# Reading a nanobody's interface with ADP-ribosylation/crystallin J1

The starting design is a 114-residue nanobody, modelled with all three CDR loops and some framework resting against its target, the bacterial protein ADP-ribosylation/crystallin J1 (possibly one domain of it).

Target sequence: METTRLYRPVGLKEMELIAETGYTEFPPRLDWQPIFYPVTNQQYAEQIAFEWNTVDEFSGFIGIVTAFEVKTAFLEKYEVQNVGDKSHNELWVPSEDLMEFNSNIYNGIELVNVFFTARSFISSNVELKHKLDSFRK

Starting nanobody: DVQLQESGGGLVQAGGSLRLSCAASGSISSALGRGWWRQAPGKEREFVARIFHGSLNFLADSVKGRFTISIDSAENTLALQMNRLKPEDTAVYYCFADGRNPYWGQGTQVTVSS

This is the structural model for those sequences.
């Protein structure tokens, strides 16, 4: 089976919801989030996490970079969208596709980087808190 | 269905400025990416600018420092401020909003004379 590695920057609440699924699924989009935006490279995800999630109160002032594998055949229905320089590549997955998107994630969702600030919220999920703290420098 | 309508195009001398506006037929979430693409005669449509989360701006290298993208949430309009225009900026400019397939406006002509 061929898979494609994708990335997604998330805030604390979204990460807690992911953890509640056993690190297997992204949560349903909120009413004001009609599009799910996975990105194709880690640097772009890190840029969003560092520049946006760390200053966003809804995110809990913390940027968490996730990585996951998706069946390549499933992704053929989505066009890669370049929205900046060469590294700014993303997919536009409508919120109504997310259940099917989740069913095509292979081997779960991994944390690959975390950006903390002095204002960062702390998770009440003990296991997740330990994972996040392992990224502190 | 979202319908997008551009305005503000026209003829301008090189070095001049124009401001494009894009009105949407309904409310568009600030989490949804919106932006501008352009197409010059005989060329493929190219990315110009995108705003995401109402504040994250992405610009093509060819327009960085000259163009500014913004959203007026009170009027639900997307704007593109184009300064120091060059003849190579001549194109039809299209407003878009994200989706499985992008929603596109009908386009507005920008012509920059030397």

Numbering runs sequentially along each chain, not by an antibody scheme. CDR1 lies against the target's loop around Trp32 and Pro34. CDR2 spans the helical face bearing Tyr44, Ile48 and Trp52 and reaches Glu90, while CDR3 meets the target's Tyr37 and Trp92.

Every structure and binding effect here is a computed guess, and none has been measured. Each step makes one mutation in the incumbent, the best design so far, and is judged against it.

## CDR2 and CDR1 around the target's Tyr37

Q: The binder's Phe52 packs on the target's Tyr37. How does Phe52→Tyr change predicted affinity?

A: It probably leaves it unchanged, so the starting design stays the incumbent. The new ring still packs on Tyr37, and its hydroxyl finds no partner. Elsewhere, the binder's Ser29 stops packing on the target's Trp32.

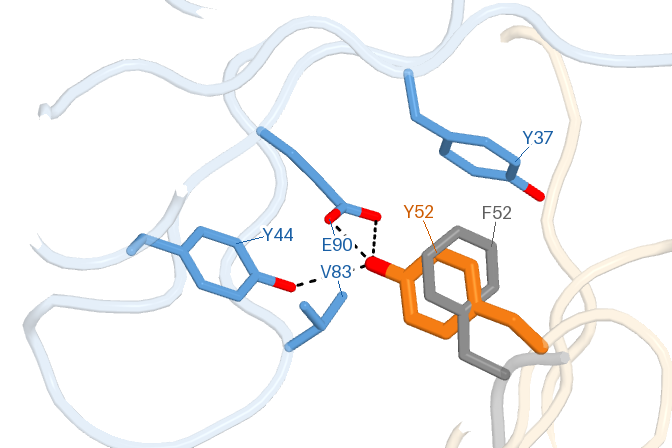
Phe52→Tyr near the target's Tyr37, Tyr44, Val83 and Glu90, with the old side chain gray, the new one orange and target residues blue. Each close-up shows one of several predicted models, with close polar atoms joined by dashes; the text follows the consensus of the predictions, so the two can differ.

Q: The binder's Leu32 packs on the target's Pro34 and Ile35. Judge Leu32→Glu: does predicted binding drop?

A: No, it climbs, and this variant becomes the incumbent. Glu32 forms a salt bridge with the target's Arg29, hydrogen-bonds to Gln33 and packs on Tyr37. The gain comes even though the binder's Ser29 and Ala31 lose contact with the target's Trp32. A long polar side chain seems to suit this loop's polar groups better than leucine does.

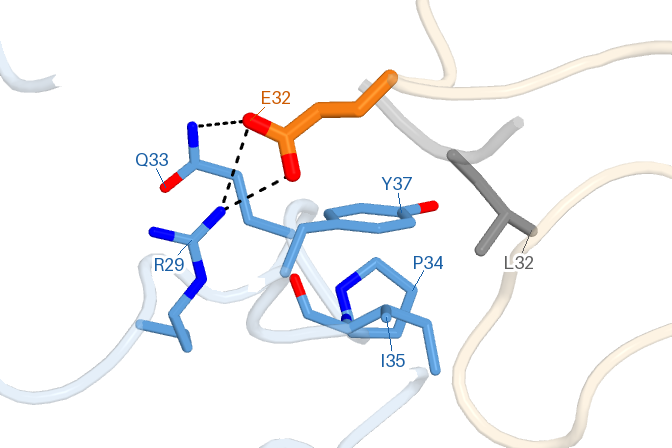
Leu32→Glu with the target's Arg29, Gln33, Pro34, Ile35 and Tyr37.

## CDR2 across the helical face

Q: The binder's His53 packs on the target's Trp52. Is His53→Tyr predicted to be harmful or helpful?

A: Very harmful, apparently, and His53 stays. The variant cannot be placed reliably on the target, so there are no new contacts to read. One guess is that a hydroxyl projecting from the ring's tip fits poorly here.

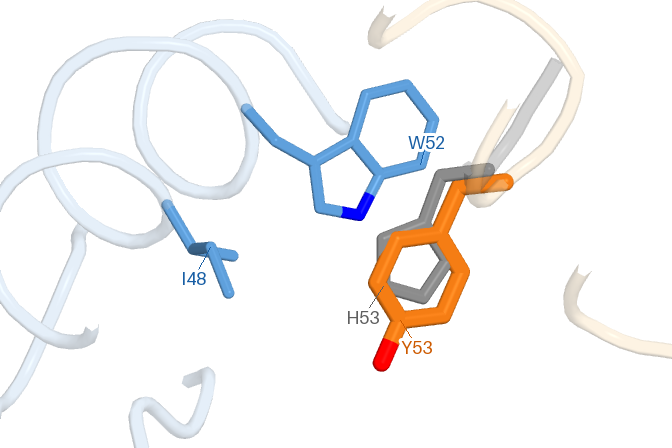
His53→Tyr with the target's Ile48 and Trp52.

Q: The binder's Phe58 packs on the target's Tyr44 and His88. What does Phe58→Tyr do to modelled affinity?

A: It probably lowers it sharply, and the incumbent stands. Tyr58 touches the same two residues, so the contacts do not explain the loss. Burying a hydroxyl without a hydrogen-bond partner can be costly, which may be the trouble.

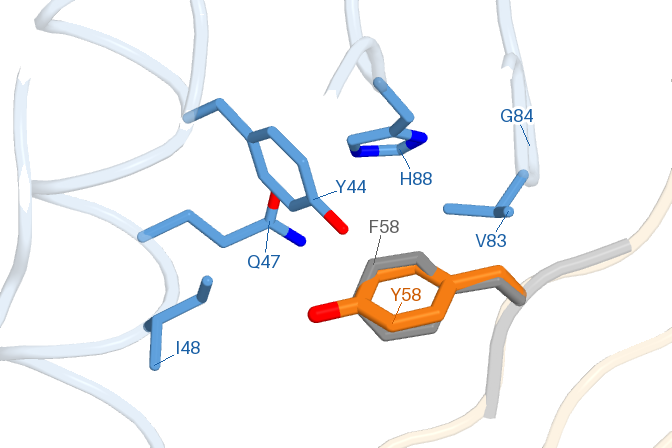
Phe58→Tyr among the target's Tyr44, Ile48, Val83 and His88.

Q: The binder's Arg50 packs on the target's Val83 and forms a salt bridge with Glu90. Judge Arg50→Ser: does predicted binding fall?

A: Yes, steeply, so Arg50 is kept. No dependable binding arrangement emerges. Serine has neither the reach to cover Val83 nor the charge to pair with Glu90, and it presumably gives up both.

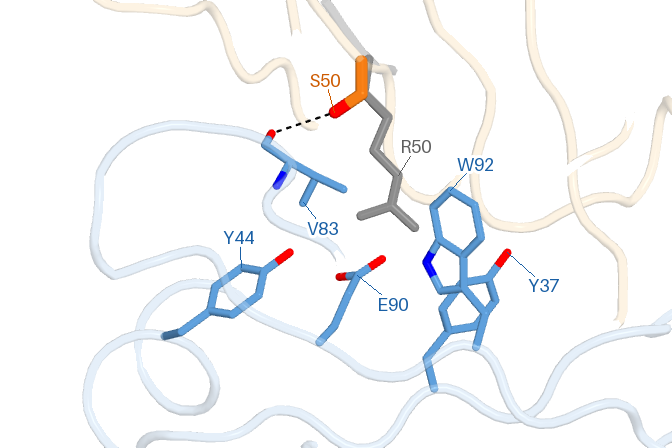
Arg50→Ser with the target's Tyr44, Val83, Glu90 and Trp92.

Q: In the incumbent, the binder's Leu56 lies against the target's Ile48, Glu51 and Trp52. Is Leu56→Ser expected to hurt or help?

A: It appears to hurt badly and is set aside. The modelled placement again becomes uncertain. Ile48 and Trp52 present a greasy surface that leucine can cover and a small polar serine probably cannot.

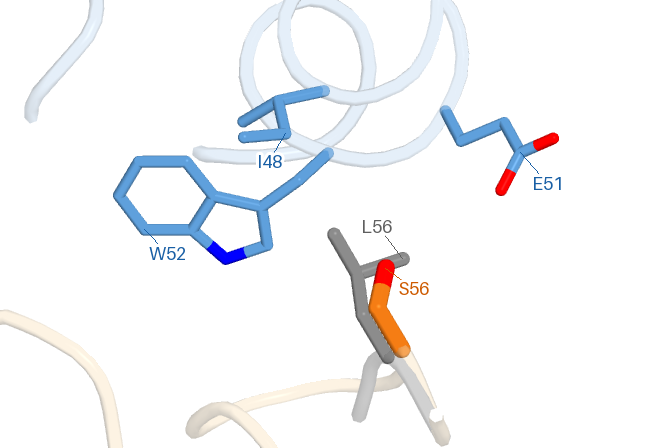
Leu56→Ser, laid onto the earlier design's pose, with the target's Ile48, Glu51 and Trp52.

## Loop positions along the target's Arg29–Tyr37 stretch and Trp52

Q: The binder's Gly99, in CDR3, has no steady contact with the target. How does Gly99→Leu change predicted affinity?

A: It probably raises it, and Leu99 joins Glu32 in the incumbent. The leucine only grazes the target's Trp32 and Pro34, which hardly accounts for the gain. Replacing a flexible glycine may also help CDR3 hold its shape.

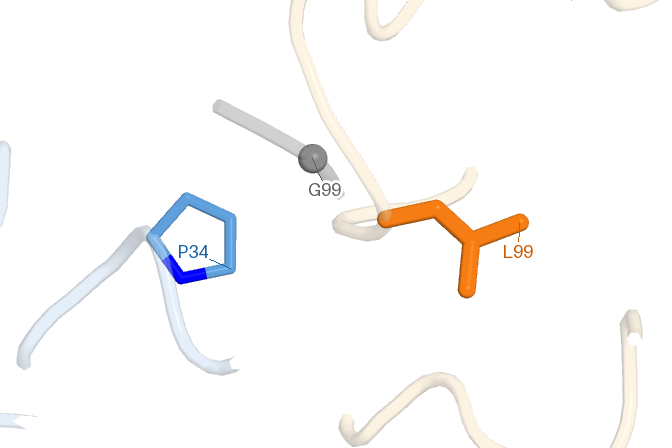
Gly99→Leu beside the target's Pro34.

Q: The binder's Gly33, in CDR1, now only brushes the target's Tyr37. Judge Gly33→Asn: does computed binding drop?

A: No, it rises, and Asn33 is carried forward with Glu32 and Leu99. Asparagine both packs on Tyr37 and hydrogen-bonds to it. A short amide plausibly fills space that glycine leaves empty while offering the tyrosine a polar partner.

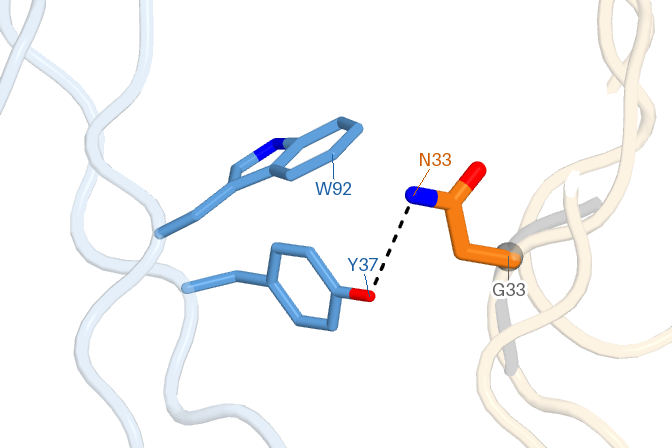
Gly33→Asn with the target's Tyr37 and Trp92.

Q: The binder's Gly54, in CDR2, makes faint contact with the target's Trp52. Is Gly54→Arg harmful or helpful in the prediction?

A: Neither, apparently, so the glycine stays. Arg54 packs on Trp52, and the binder's Glu32 regains a hydrogen bond to the target's Gln33. Ordering a long, flexible side chain may cost about as much as the added contact returns.

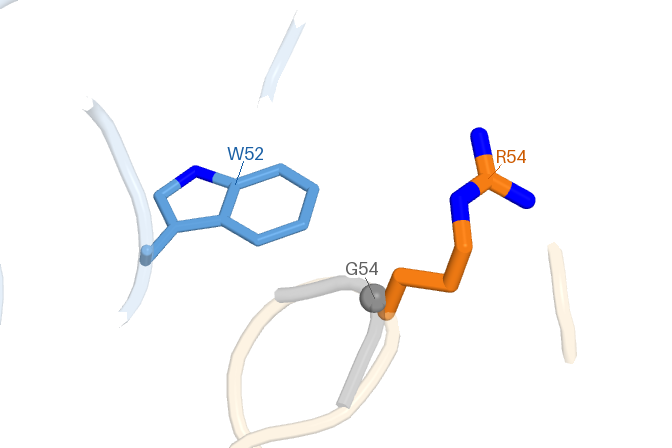
Gly54→Arg beside the target's Trp52.

Q: The binder's Glu32 forms a salt bridge with the target's Arg29 and packs on Gln33. How does Glu32→Gln affect predicted affinity?

A: It probably makes little difference, and Glu32 is retained. Glutamine gives up the salt bridge but packs on the target's Gln33 and Tyr37 and hydrogen-bonds to the backbone of Ile35. This suggests that the position rewards polar reach without requiring a negative charge.

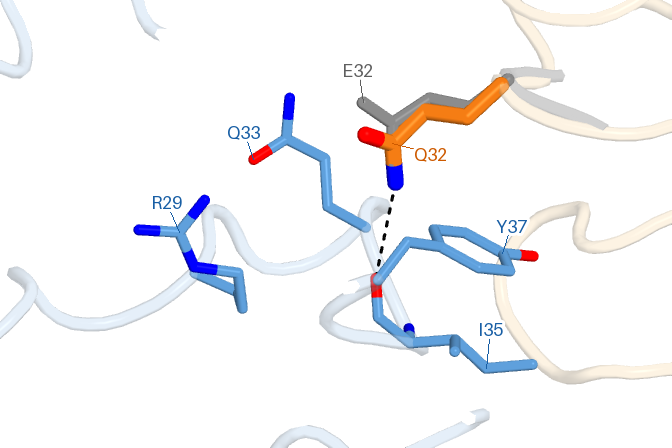
Glu32→Gln with the target's Arg29, Gln33, Ile35 and Tyr37.

Q: The binder's Arg100, in CDR3, now just skims the target's Asp31, Trp32 and Pro34. Judge Arg100→Thr: does modelled binding weaken?

A: No, it holds steady, and the incumbent is unchanged. Threonine skims the same residues, while the binder's Trp104 loses its packing on the target's Trp92. With so little contact, neither length nor charge seems to matter much at position 100.

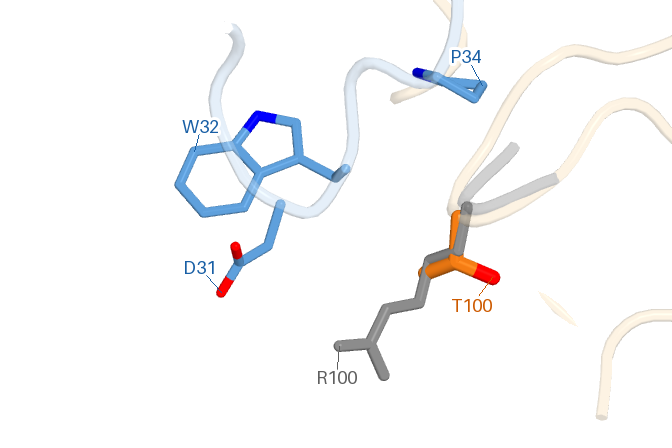
Arg100→Thr with the target's Asp31, Trp32 and Pro34.

## CDR2 from the target's Glu51 to Glu90

Q: The binder's Leu56 still packs on the target's Ile48, Glu51 and Trp52. Is Leu56→Arg predicted to harm or help?

A: It apparently harms, and Leu56 remains. Arginine forms a salt bridge with Glu51 but no longer packs on Ile48 or Trp52. Hydrogen bonds also appear from the binder's Glu32 to the target's Gln33 and from the binder's His53 to the target's Trp52. The lost hydrophobic cover seems to outweigh all of these.

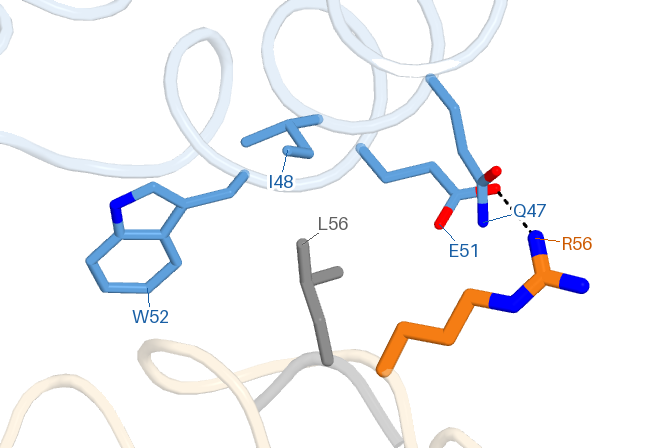
Leu56→Arg with the target's Gln47, Ile48, Glu51 and Trp52.

Q: The binder's Arg50 now hydrogen-bonds to the target's Tyr44, besides packing on Val83 and pairing with Glu90. How does Arg50→Thr change expected affinity?

A: It probably lowers it greatly, so the arginine stays. As with serine, the binder has no trustworthy placement. Threonine's extra methyl group supplies neither arginine's length nor its charge, and these steps cannot separate which matters more.

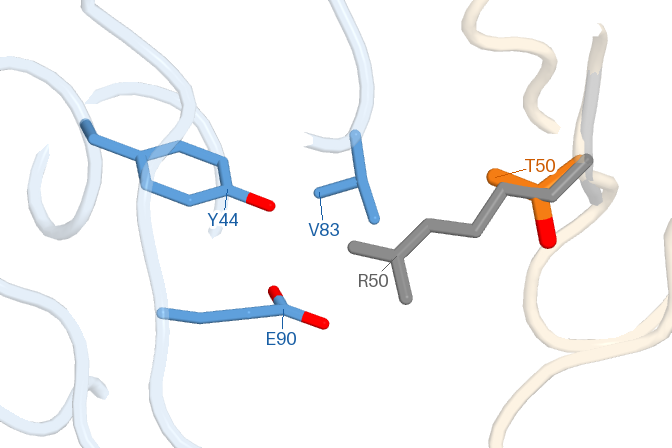
Arg50→Thr, laid onto the earlier design's pose, with the target's Tyr44, Val83 and Glu90.

Q: Take the binder's Leu56 again, seated on the target's Ile48, Glu51 and Trp52. Judge Leu56→His: does predicted binding drop?

A: Yes, it drops, and the incumbent holds. His56 packs on Glu51 and hydrogen-bonds to it, and the binder's Glu32 again bonds to the target's Gln33. Like arginine, however, histidine lets go of Ile48 and Trp52. Serine, arginine and histidine all point to a need for nonpolar bulk here.

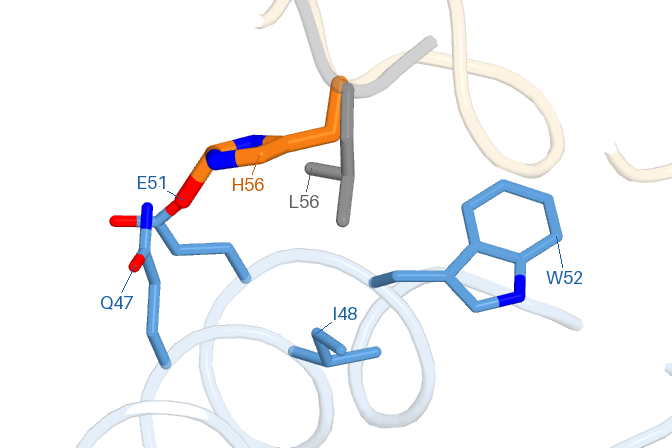
Leu56→His with the target's Gln47, Ile48, Glu51 and Trp52.

Q: The binder's His53 rests on the target's Trp52. Is His53→Phe harmful or helpful to computed binding?

A: Neither, apparently, and His53 is kept. Phenylalanine packs on both Ile48 and Trp52, and the hydrogen bond between the binder's Glu32 and the target's Gln33 reappears. Since this ring is tolerated, tyrosine's hydroxyl is the likely cause of its poor showing, although tyrosine was tried in an earlier incumbent.

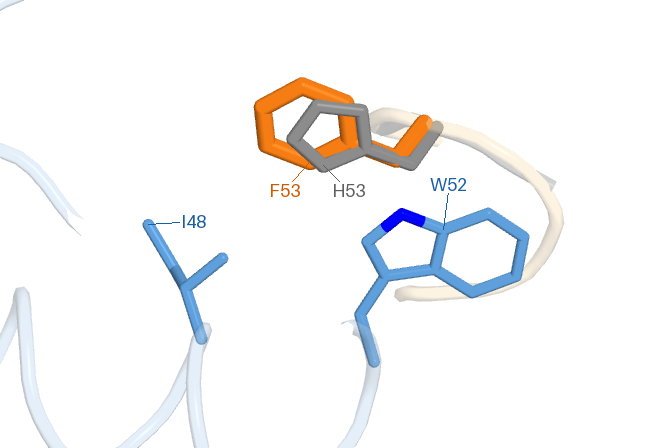
His53→Phe with the target's Ile48 and Trp52.

## The interface as a whole

The best design carries Leu32→Glu, Gly33→Asn and Gly99→Leu. It is predicted to bind far better than the start, with a confidently modelled interface.

Final nanobody: DVQLQESGGGLVQAGGSLRLSCAASGSISSAENRGWWRQAPGKEREFVARIFHGSLNFLADSVKGRFTISIDSAENTLALQMNRLKPEDTAVYYCFADLRNPYWGQGTQVTVSS

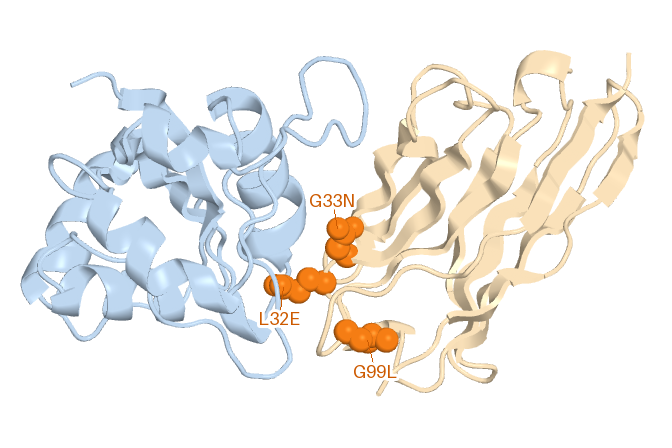
The final complex, with the target pale blue, the binder pale orange and side chains that differ from the start shown as orange spheres.

On CDR2, the predictions favor a long, positive side chain at binder position 50, where arginine reaches the target's Tyr44, Val83 and Glu90. They favor hydrophobic leucine at 56 over the target's Ile48 and Trp52, and phenylalanine at 58 against its Tyr44 and His88. Binder position 53 accepts histidine or phenylalanine, and 52 accepts phenylalanine or tyrosine.

On CDR1, they favor glutamate or glutamine at 32 and asparagine at 33, facing the target's Arg29–Tyr37 stretch. On CDR3, leucine is preferred to glycine at 99. Binder positions 54 and 100 seem indifferent to the mutations tried. The binder's Phe47 on the target's Val83, Asp98 on its Tyr37, and Trp37, Phe96 and Trp104 on its Trp92 also form part of the interface but remain untested.

The predictions argue against short polar residues at binder position 50, tyrosine at 53 or 58, and trading hydrophobic packing at 56 for a polar bond to the target's Glu51.